Designing a minibinder against an Enterococcus IIA protein

How do you grip a protein surface where oily side chains lie interleaved with polar ones? A binder has to cover the greasy patches while compensating any polar group it cuts off from water. That is the problem posed by the helices and adjoining loop of our target, the cellobiose-specific IIA component of the Enterococcus phosphotransferase (PTS) system.

The target sequence: MDSEKIQEISFELILASGDARTMIHQAFEQMRISSCQEAQELLDTANDSLVKAHRIQSKMLQEYASGTSFTCDILLIHAQDHLMTTMTLREVALEMLRIYQKMNRLEEAIQCRSADGE

The starting minibinder, 81 residues long: GIEEHLRRARRLGERLLRAVAGGVTQAELDRFAAEHRRIVADMLRDHPDPSDPDLAGARAGFFMQVVSTHTTIQAALAALS

In silico complex, binder last:
């Protein structure tokens, strides 16, 4: 793979990671307004963008395994770093979603007890 | 599992760095490259679905290791020419 191809792949990885990161931040916004179903859907859609990045990397590995060489540059390293940090952010967002869902259920239970006692 | 492939790749990278430090030959570098490509091929055969979310972190780590080892081999080859 020549350096122009590696640069194209690197930009595709950055764009896919950026798309996913945007959806993850939107999911946090939805969690804050108790829209947990929408937050879950955004996190699932963010995963689709990350899967695109993994498919690109898998194709690179297939070409490498078959004998093709490539040159690593700072852009490819940056793209990989962006991808890994975005994957971690999504994992944290999924845990936060579970926390918000539990808090919403507890809040509903408290409101029901207050209404019954009144 | 994929962590075993990652450990294989890391051990190869360590062997490569020691060989380079001790004065590596072209023939040795060619053998390292062939072994490395086999490790990558084995991982791809055993874990062909890049969309598996349980493997995503390990796949990313494996890719970084492949880039590191390949770059080291290419730099060592260039130094011999």
């Amino acid at each position: 793979m020549d350096s122009e191809k590696i640069q194209e792949i690197s930009f595709e990885l950055i764009l896919a990671s950026g798309d996913a990161r945007t959806m993850i931040h939107q999911a946090f916004e939805q969690m804050r307004i108790s829209s947990c179903q929408e937050a879950q859907e955004l996190l699932d859609t963010a995963n689709d963008s990350l899967v695109k990045a993994h498919r690109i990397q898998s194709k690179m590995l297939q070409e490498y395994a078959s004998g093709t060489s490539f040159t690593c540059d700072i852009l490819l390293i940056h793209a990989q770093d962006h991808l890994m940090t975005t994957m971690t952010l999504r994992e944290v967002a999924l845990e936060m979603l579970r926390i918000y869902q539990k808090m919403n259920r507890l809040e509903e239970a408290i409101q029901c007890r207050s209404a019954d006692g009144e | 599992g994929i962590e075993e492939h990652l450990r294989r790749a890391r051990r190869l990278g360590e062997r490569l760095l020691r060989a380079v430090a001790g004065g590596v030959t072209q023939a040795e570098l060619d053998r390292f490259a062939a072994e490395h490509r086999r490790i990558v091929a084995d991982m791809l055969r055993d874990h062909p679905d890049p969309s598996d979310p349980d493997l995503a972190g390990a796949r990313a780590g494996f890719f970084m290791q492949v880039v590191s080892t390949h770059t080291t081999i290419q730099a060592a080859l260039a130094a011999l020419s």

Every structure and binding verdict here is computed, not measured. Each variant is built from the best design so far, the incumbent, and its changes carry forward only if it wins.

Binder Arg37, on helix 2, rests against target Tyr64 and Gly67 and hydrogen bonds to their backbone and that of Thr68. On a budget reserved for improvements, does R37L qualify? It doesn't: predicted binding falls sharply, and no reliable bound arrangement emerges. Leucine's side chain cannot make those hydrogen bonds, which probably matters.

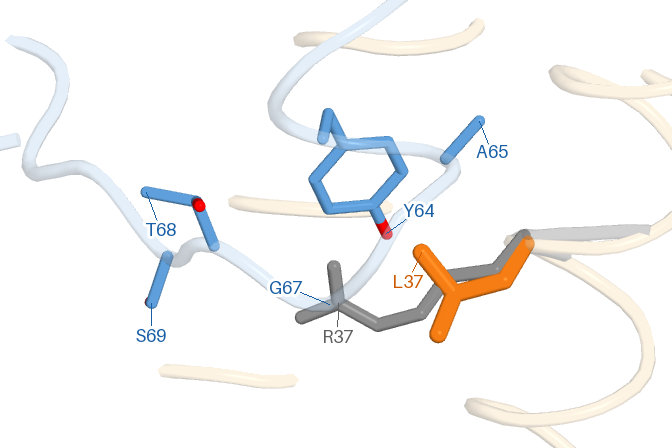
R37L laid onto the incumbent's pose, with the old side chain gray, the new one orange, and target residues including Tyr64, Gly67 and Thr68 blue. Throughout, dashed lines are the polar contacts of just the one model drawn; only those that persist from model to model count as bonds in the text.

Binder Arg59, on helix 3, has no consistent partner on the target. What does R59F do to predicted affinity? It rises, and this variant becomes the incumbent. The new ring lies against target Gln57, Ser58 and Leu61, plausibly burying surface that the flexible, charged arginine left open.

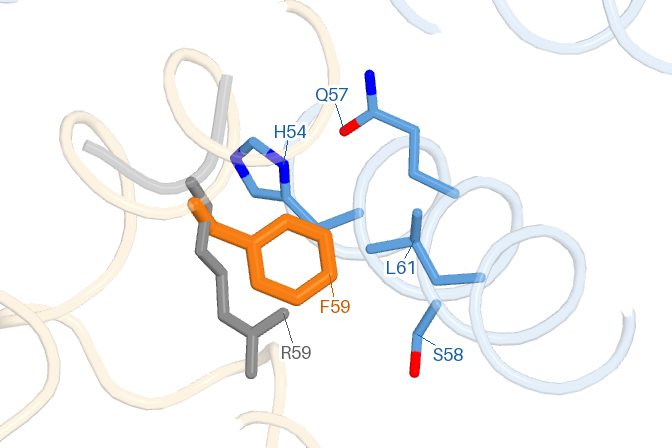
R59F beside target His54, Gln57, Ser58 and Leu61.

Binder Val40 meets target Leu61, Tyr64 and Ala65, while binder Ala60 meets target Met84 and Met87. Should V40F with A60N be avoided? Yes, modelled binding drops steeply, and the binder's placement becomes uncertain. Crowding by the ring or a polar amide beside the methionines could each be responsible.

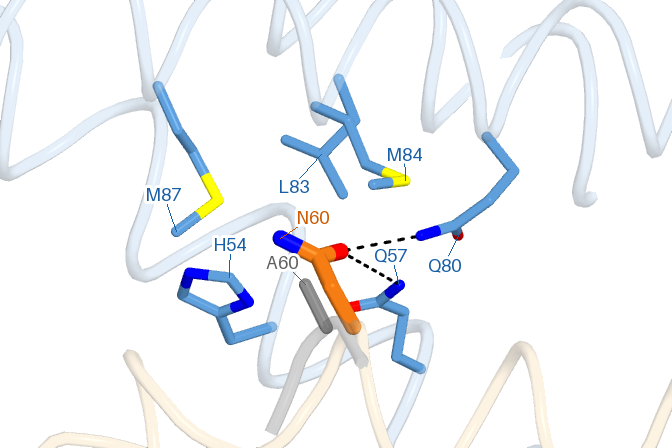
A60N with target residues including Gln80, Met84 and Met87.

Binder Phe63, on helix 3, nestles among target Gln57, Met60, Leu61 and Gln80. Does F63L earn a place in the budget? No, predicted binding goes down. Leucine keeps the other neighbors but loses Met60, and the binder's loop sheds some packing while gaining a hydrogen bond. The smaller side chain seems to fill this space less well.

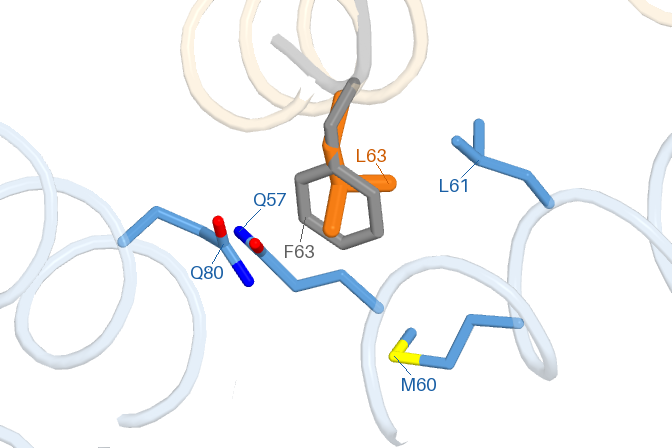
F63L among target Gln57, Met60, Leu61 and Gln80.

Further along from Phe63, binder His70 touches target Tyr64, Ser69 and Phe70, hydrogen bonding to Ser69 and the Phe70 backbone. How does predicted affinity respond to F63H with H70R? It plunges. His63 loses target Met60 and Gln80, while Arg70 keeps the backbone bond and reaches target Cys72 but gives up Ser69. Either change could be at fault, and new hydrogen bonds elsewhere do not compensate.

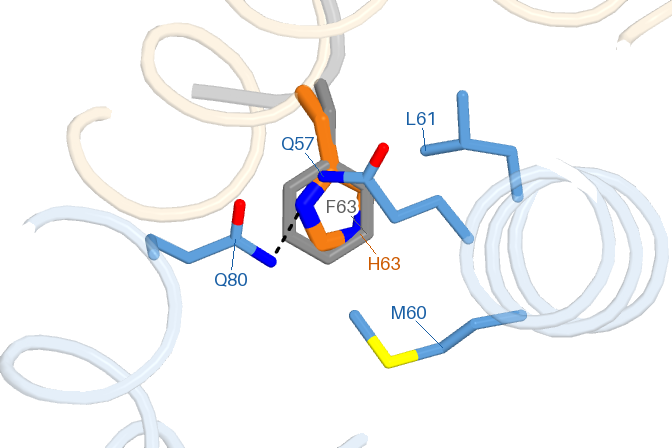
F63H among target Gln57, Met60, Leu61 and Gln80.

The incumbent still has its Phe63 ring against target Met60, Leu61 and the flanking glutamines. Is F63S one to avoid? Yes, computed binding drops. Serine hydrogen bonds to target Gln57 and Gln80, but that apparently cannot repay the lost nonpolar packing.

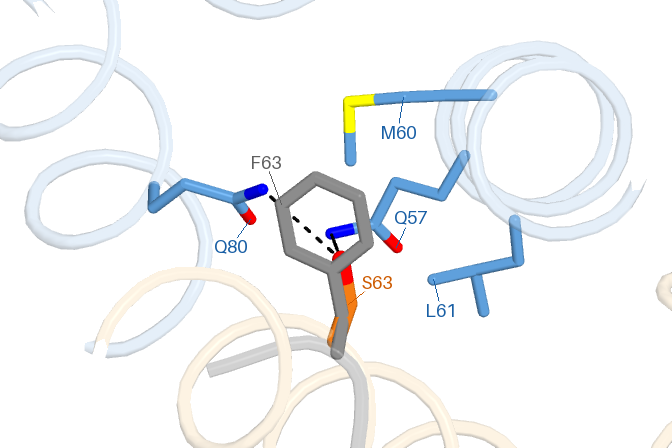
F63S among target Gln57, Met60, Leu61 and Gln80.

Binder Leu44, on helix 2, leans on target Leu61 and Gln62. Is L44Q worth paying for? It isn't; predicted binding declines. Glutamine keeps Leu61 and hydrogen bonds to target Ser58, but leaves Gln62. The cost of stripping water from its amide may outweigh the new bonds.

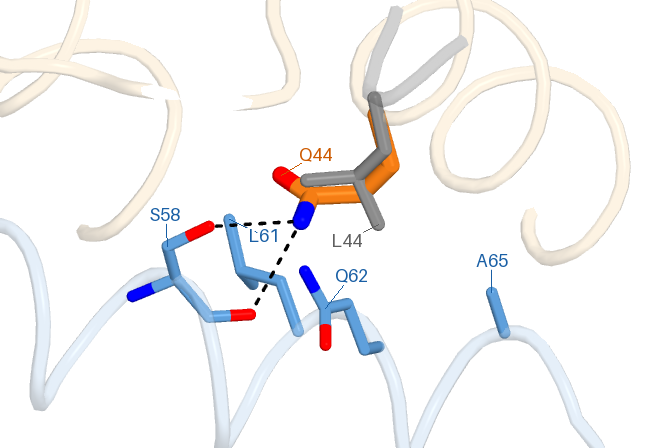
L44Q near target Ser58, Leu61, Gln62 and Ala65.

Binder His36 touches and hydrogen bonds to target Tyr64, while neighboring Arg37 holds the target's backbone. Where does predicted affinity go with H36A plus R37M? Far down, with no dependable pose. Both side chains lose their hydrogen bonding groups. The result echoes R37L, though the share due to H36A is unknown.

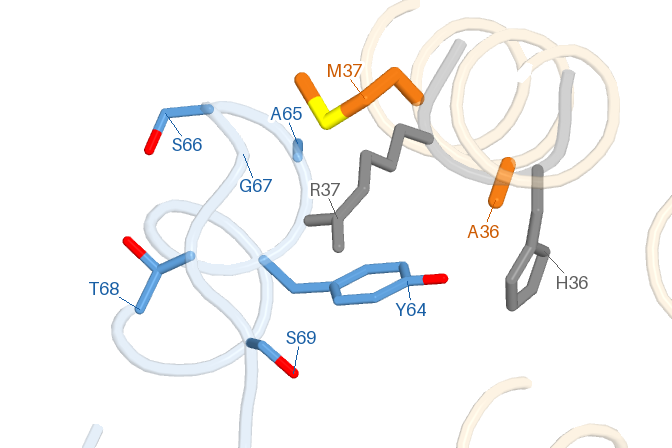
H36A and R37M laid onto the incumbent's pose, beside target Tyr64 through Ser69.

Binder Gln74, on helix 3, only grazes target Ser69. Should we steer clear of Q74F? Yes, modelled binding weakens. The ring merely brushes target Thr71, and binder His70 loses its hydrogen bond to Ser69, although binder Arg37 gains one. A large hydrophobe probably finds little to bury at this edge.

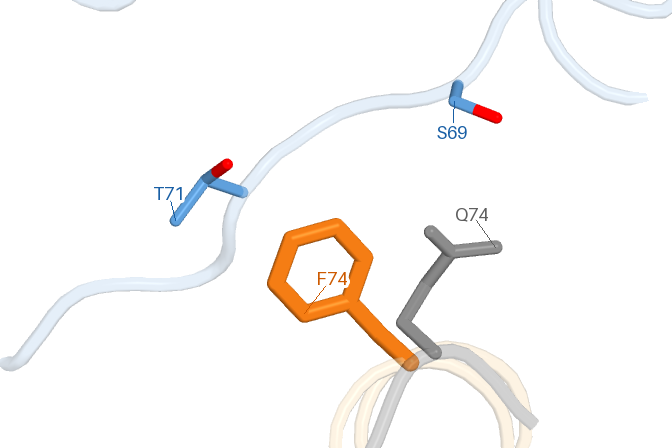
Q74F near target Ser69 and Thr71.

Pro50, in the binder's loop, lies against target His54, Arg55 and Ser58, while Ala56, early in helix 3, just skims target His54 and Met87. Does P50V with A56L make the budget? It does: predicted binding climbs greatly, and both changes join R59F in the new incumbent.

Leu56 now covers target Leu50, Val51 and His54, and Val50 both touches His54 and forms a backbone hydrogen bond to it. Binder Asp49 gains a salt bridge with target Arg55, and binder Pro53 and Val67 reach target Asn47 and Leu76, respectively. Added burial and a resettled loop may both help, but neither change can be credited alone.

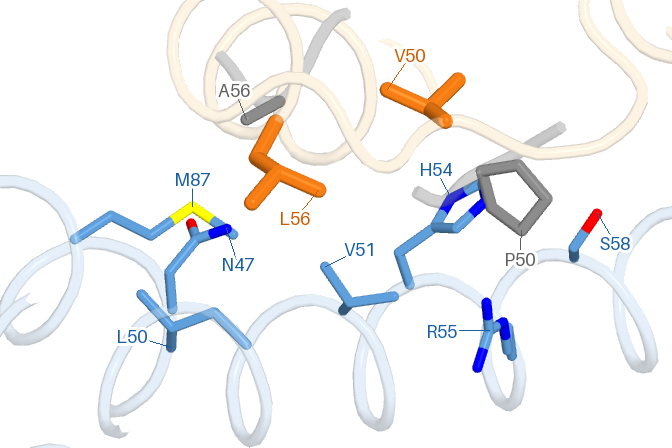
P50V and A56L with target residues including Leu50, Val51, His54 and Arg55.

Binder Val50 now holds target His54, and binder Thr71 scarcely reaches target Cys72. What happens to predicted affinity with V50L and T71V? It falls a long way. Val71 settles against Cys72, but the new leucine touches His54 without the backbone hydrogen bond, and the salt bridge to target Arg55 disappears. A disturbed binder loop is one possible cause, though the changes are not separated.

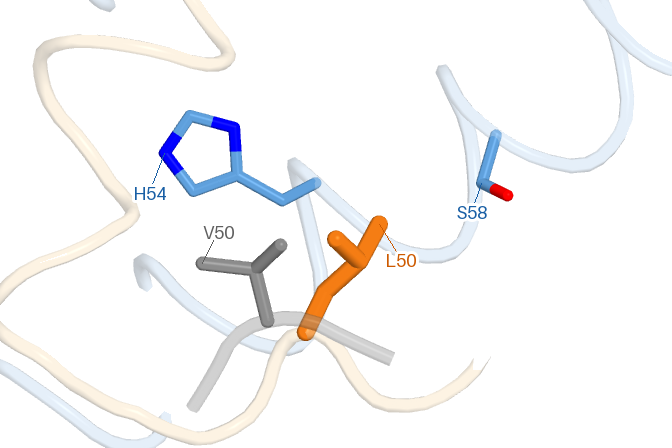
V50L beside target His54 and Ser58.

Binder Val67 sits against target Phe70, Cys72 and Leu76, while binder Gln74 lightly brushes target Ser69 and Phe70. Is V67A with Q74V best avoided? Yes, computed binding drops heavily, leaving no trustworthy pose. Alanine may leave a hydrophobic gap, although Q74V could also contribute.

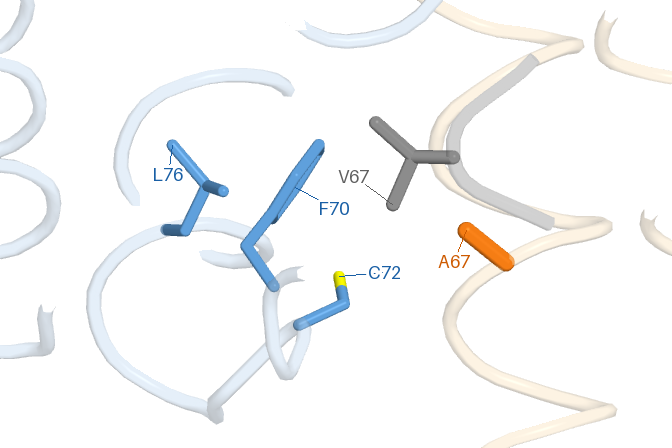
V67A beside target Phe70, Cys72 and Leu76.

Binder Asp42 makes no lasting target contact, and binder Gly57 hardly meets target Met84 and Met87. Does D42E with G57R merit the expense? No, predicted binding is much weaker. Glu42 stays unengaged, Arg57 only grazes Met84, and contacts in and near the binder's loop with target Asn47, Val51 and Arg55 vanish. The new side chains' own contacts don't explain this.

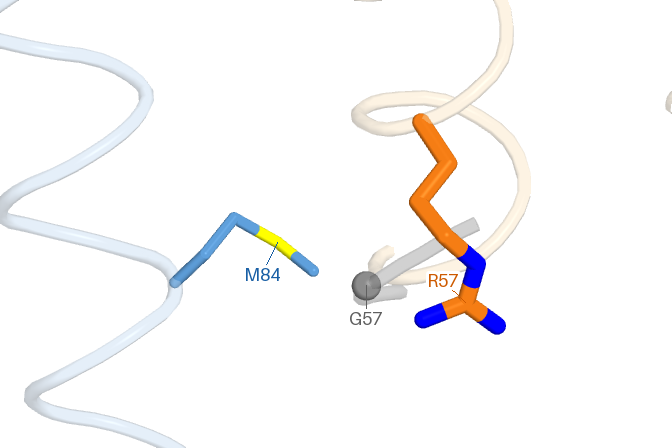
G57R near target Met84, with the incumbent laid onto the variant's pose.

Binder Phe62 rests on target Leu61. How does F62R affect predicted affinity? It falls sharply, and the binder cannot be placed with confidence. A charged group is probably a poor replacement for a ring beside this leucine.

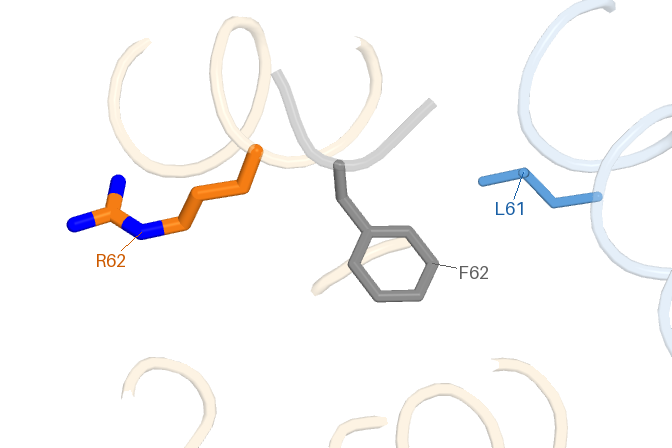
F62R beside target Leu61.

Binder Phe63 remains surrounded by target Gln57, Met60, Leu61 and Gln80. Should F63Y, which adds a hydroxyl, be avoided? Yes, modelled binding drops steeply. Tyrosine keeps the same neighbors, but binder Leu56, Phe59 and Phe62 lose target Leu50, Ser58 and Leu61, respectively. Accommodating the hydroxyl may nudge helix 3 out of position.

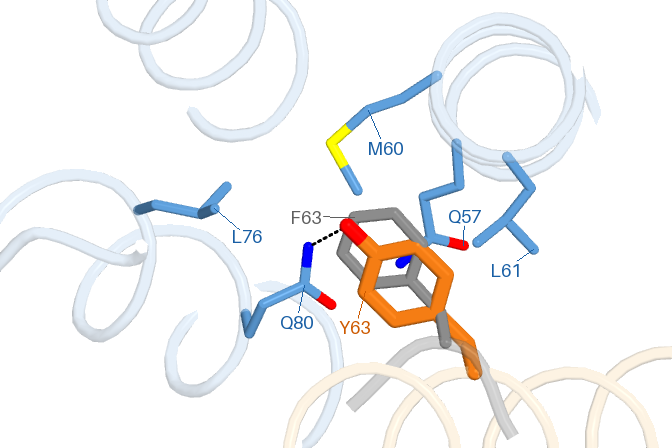
F63Y among target Gln57, Met60, Leu61, Leu76 and Gln80.

Binder Phe59 now contacts target His54, Ser58 and Leu61. Does F59N qualify for the budget? It doesn't; predicted binding goes far down, and no convincing pose remains. With arginine also inferior here, the broad nonpolar ring seems to be what counts.

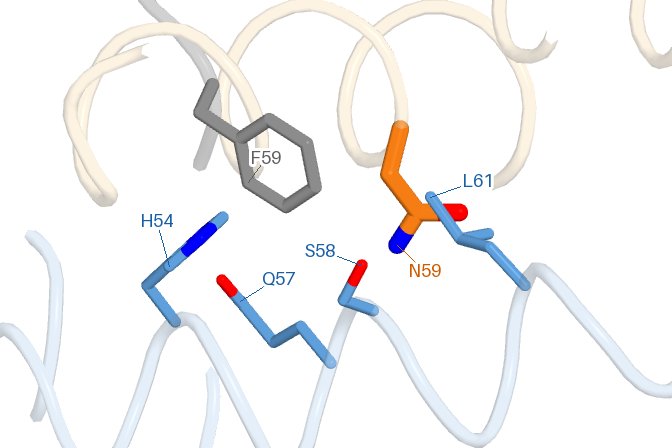
F59N laid onto the incumbent's pose, near target His54, Gln57, Ser58 and Leu61.

Binder Val66 is tucked against target Leu61 and Tyr64. What becomes of predicted affinity with V66E? It tumbles, and the bound geometry is unresolved. Burying a carboxylate against these side chains is likely to be costly.

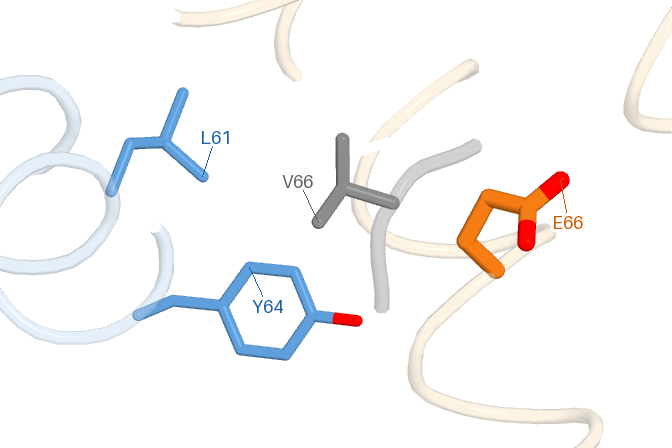
V66E laid onto the incumbent's pose, beside target Leu61 and Tyr64.

The best design overall carries R59F, P50V and A56L. Its interface is confidently modelled, and it is predicted to bind far better than the starting design.

Its sequence: GIEEHLRRARRLGERLLRAVAGGVTQAELDRFAAEHRRIVADMLRDHPDVSDPDLLGAFAGFFMQVVSTHTTIQAALAALS

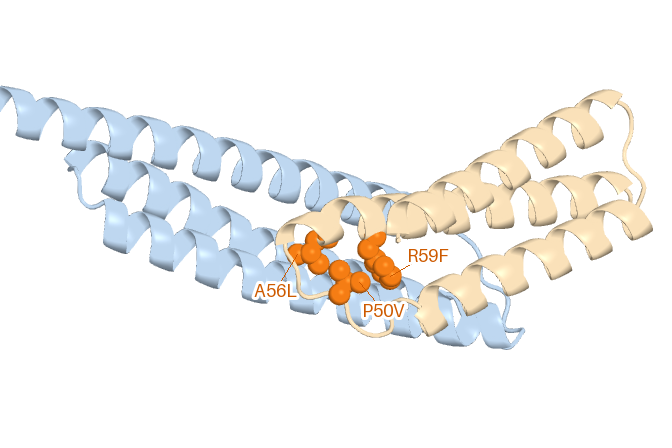
The final complex, with the target pale blue, the binder pale orange, and the side chains from P50V, A56L and R59F as orange spheres.

So what does this target want from a binder? The predictions favor nonpolar cover around target Leu61 and Tyr64, supplied by binder Val40, Leu44, Phe59, Phe62, Phe63 and Val66. Phenylalanine beats every alternative tried at 59, 62 and 63. On one flank, they favor binder Val50 and Leu56 together around target His54, with binder Asp49 paired to target Arg55. On the other, they favor keeping binder His36, Arg37 and His70 to hydrogen bond with target Tyr64 and the following loop, and binder Val67 to meet target Phe70, Cys72 and Leu76.

The same predictions argue against putting polar or charged groups in the nonpolar center, even a lone hydroxyl, against making binder Arg37 hydrophobic, and against adding a ring at the peripheral position 74. Trading snug packing for new hydrogen bonds, as at binder positions 44 and 63, is not expected to pay.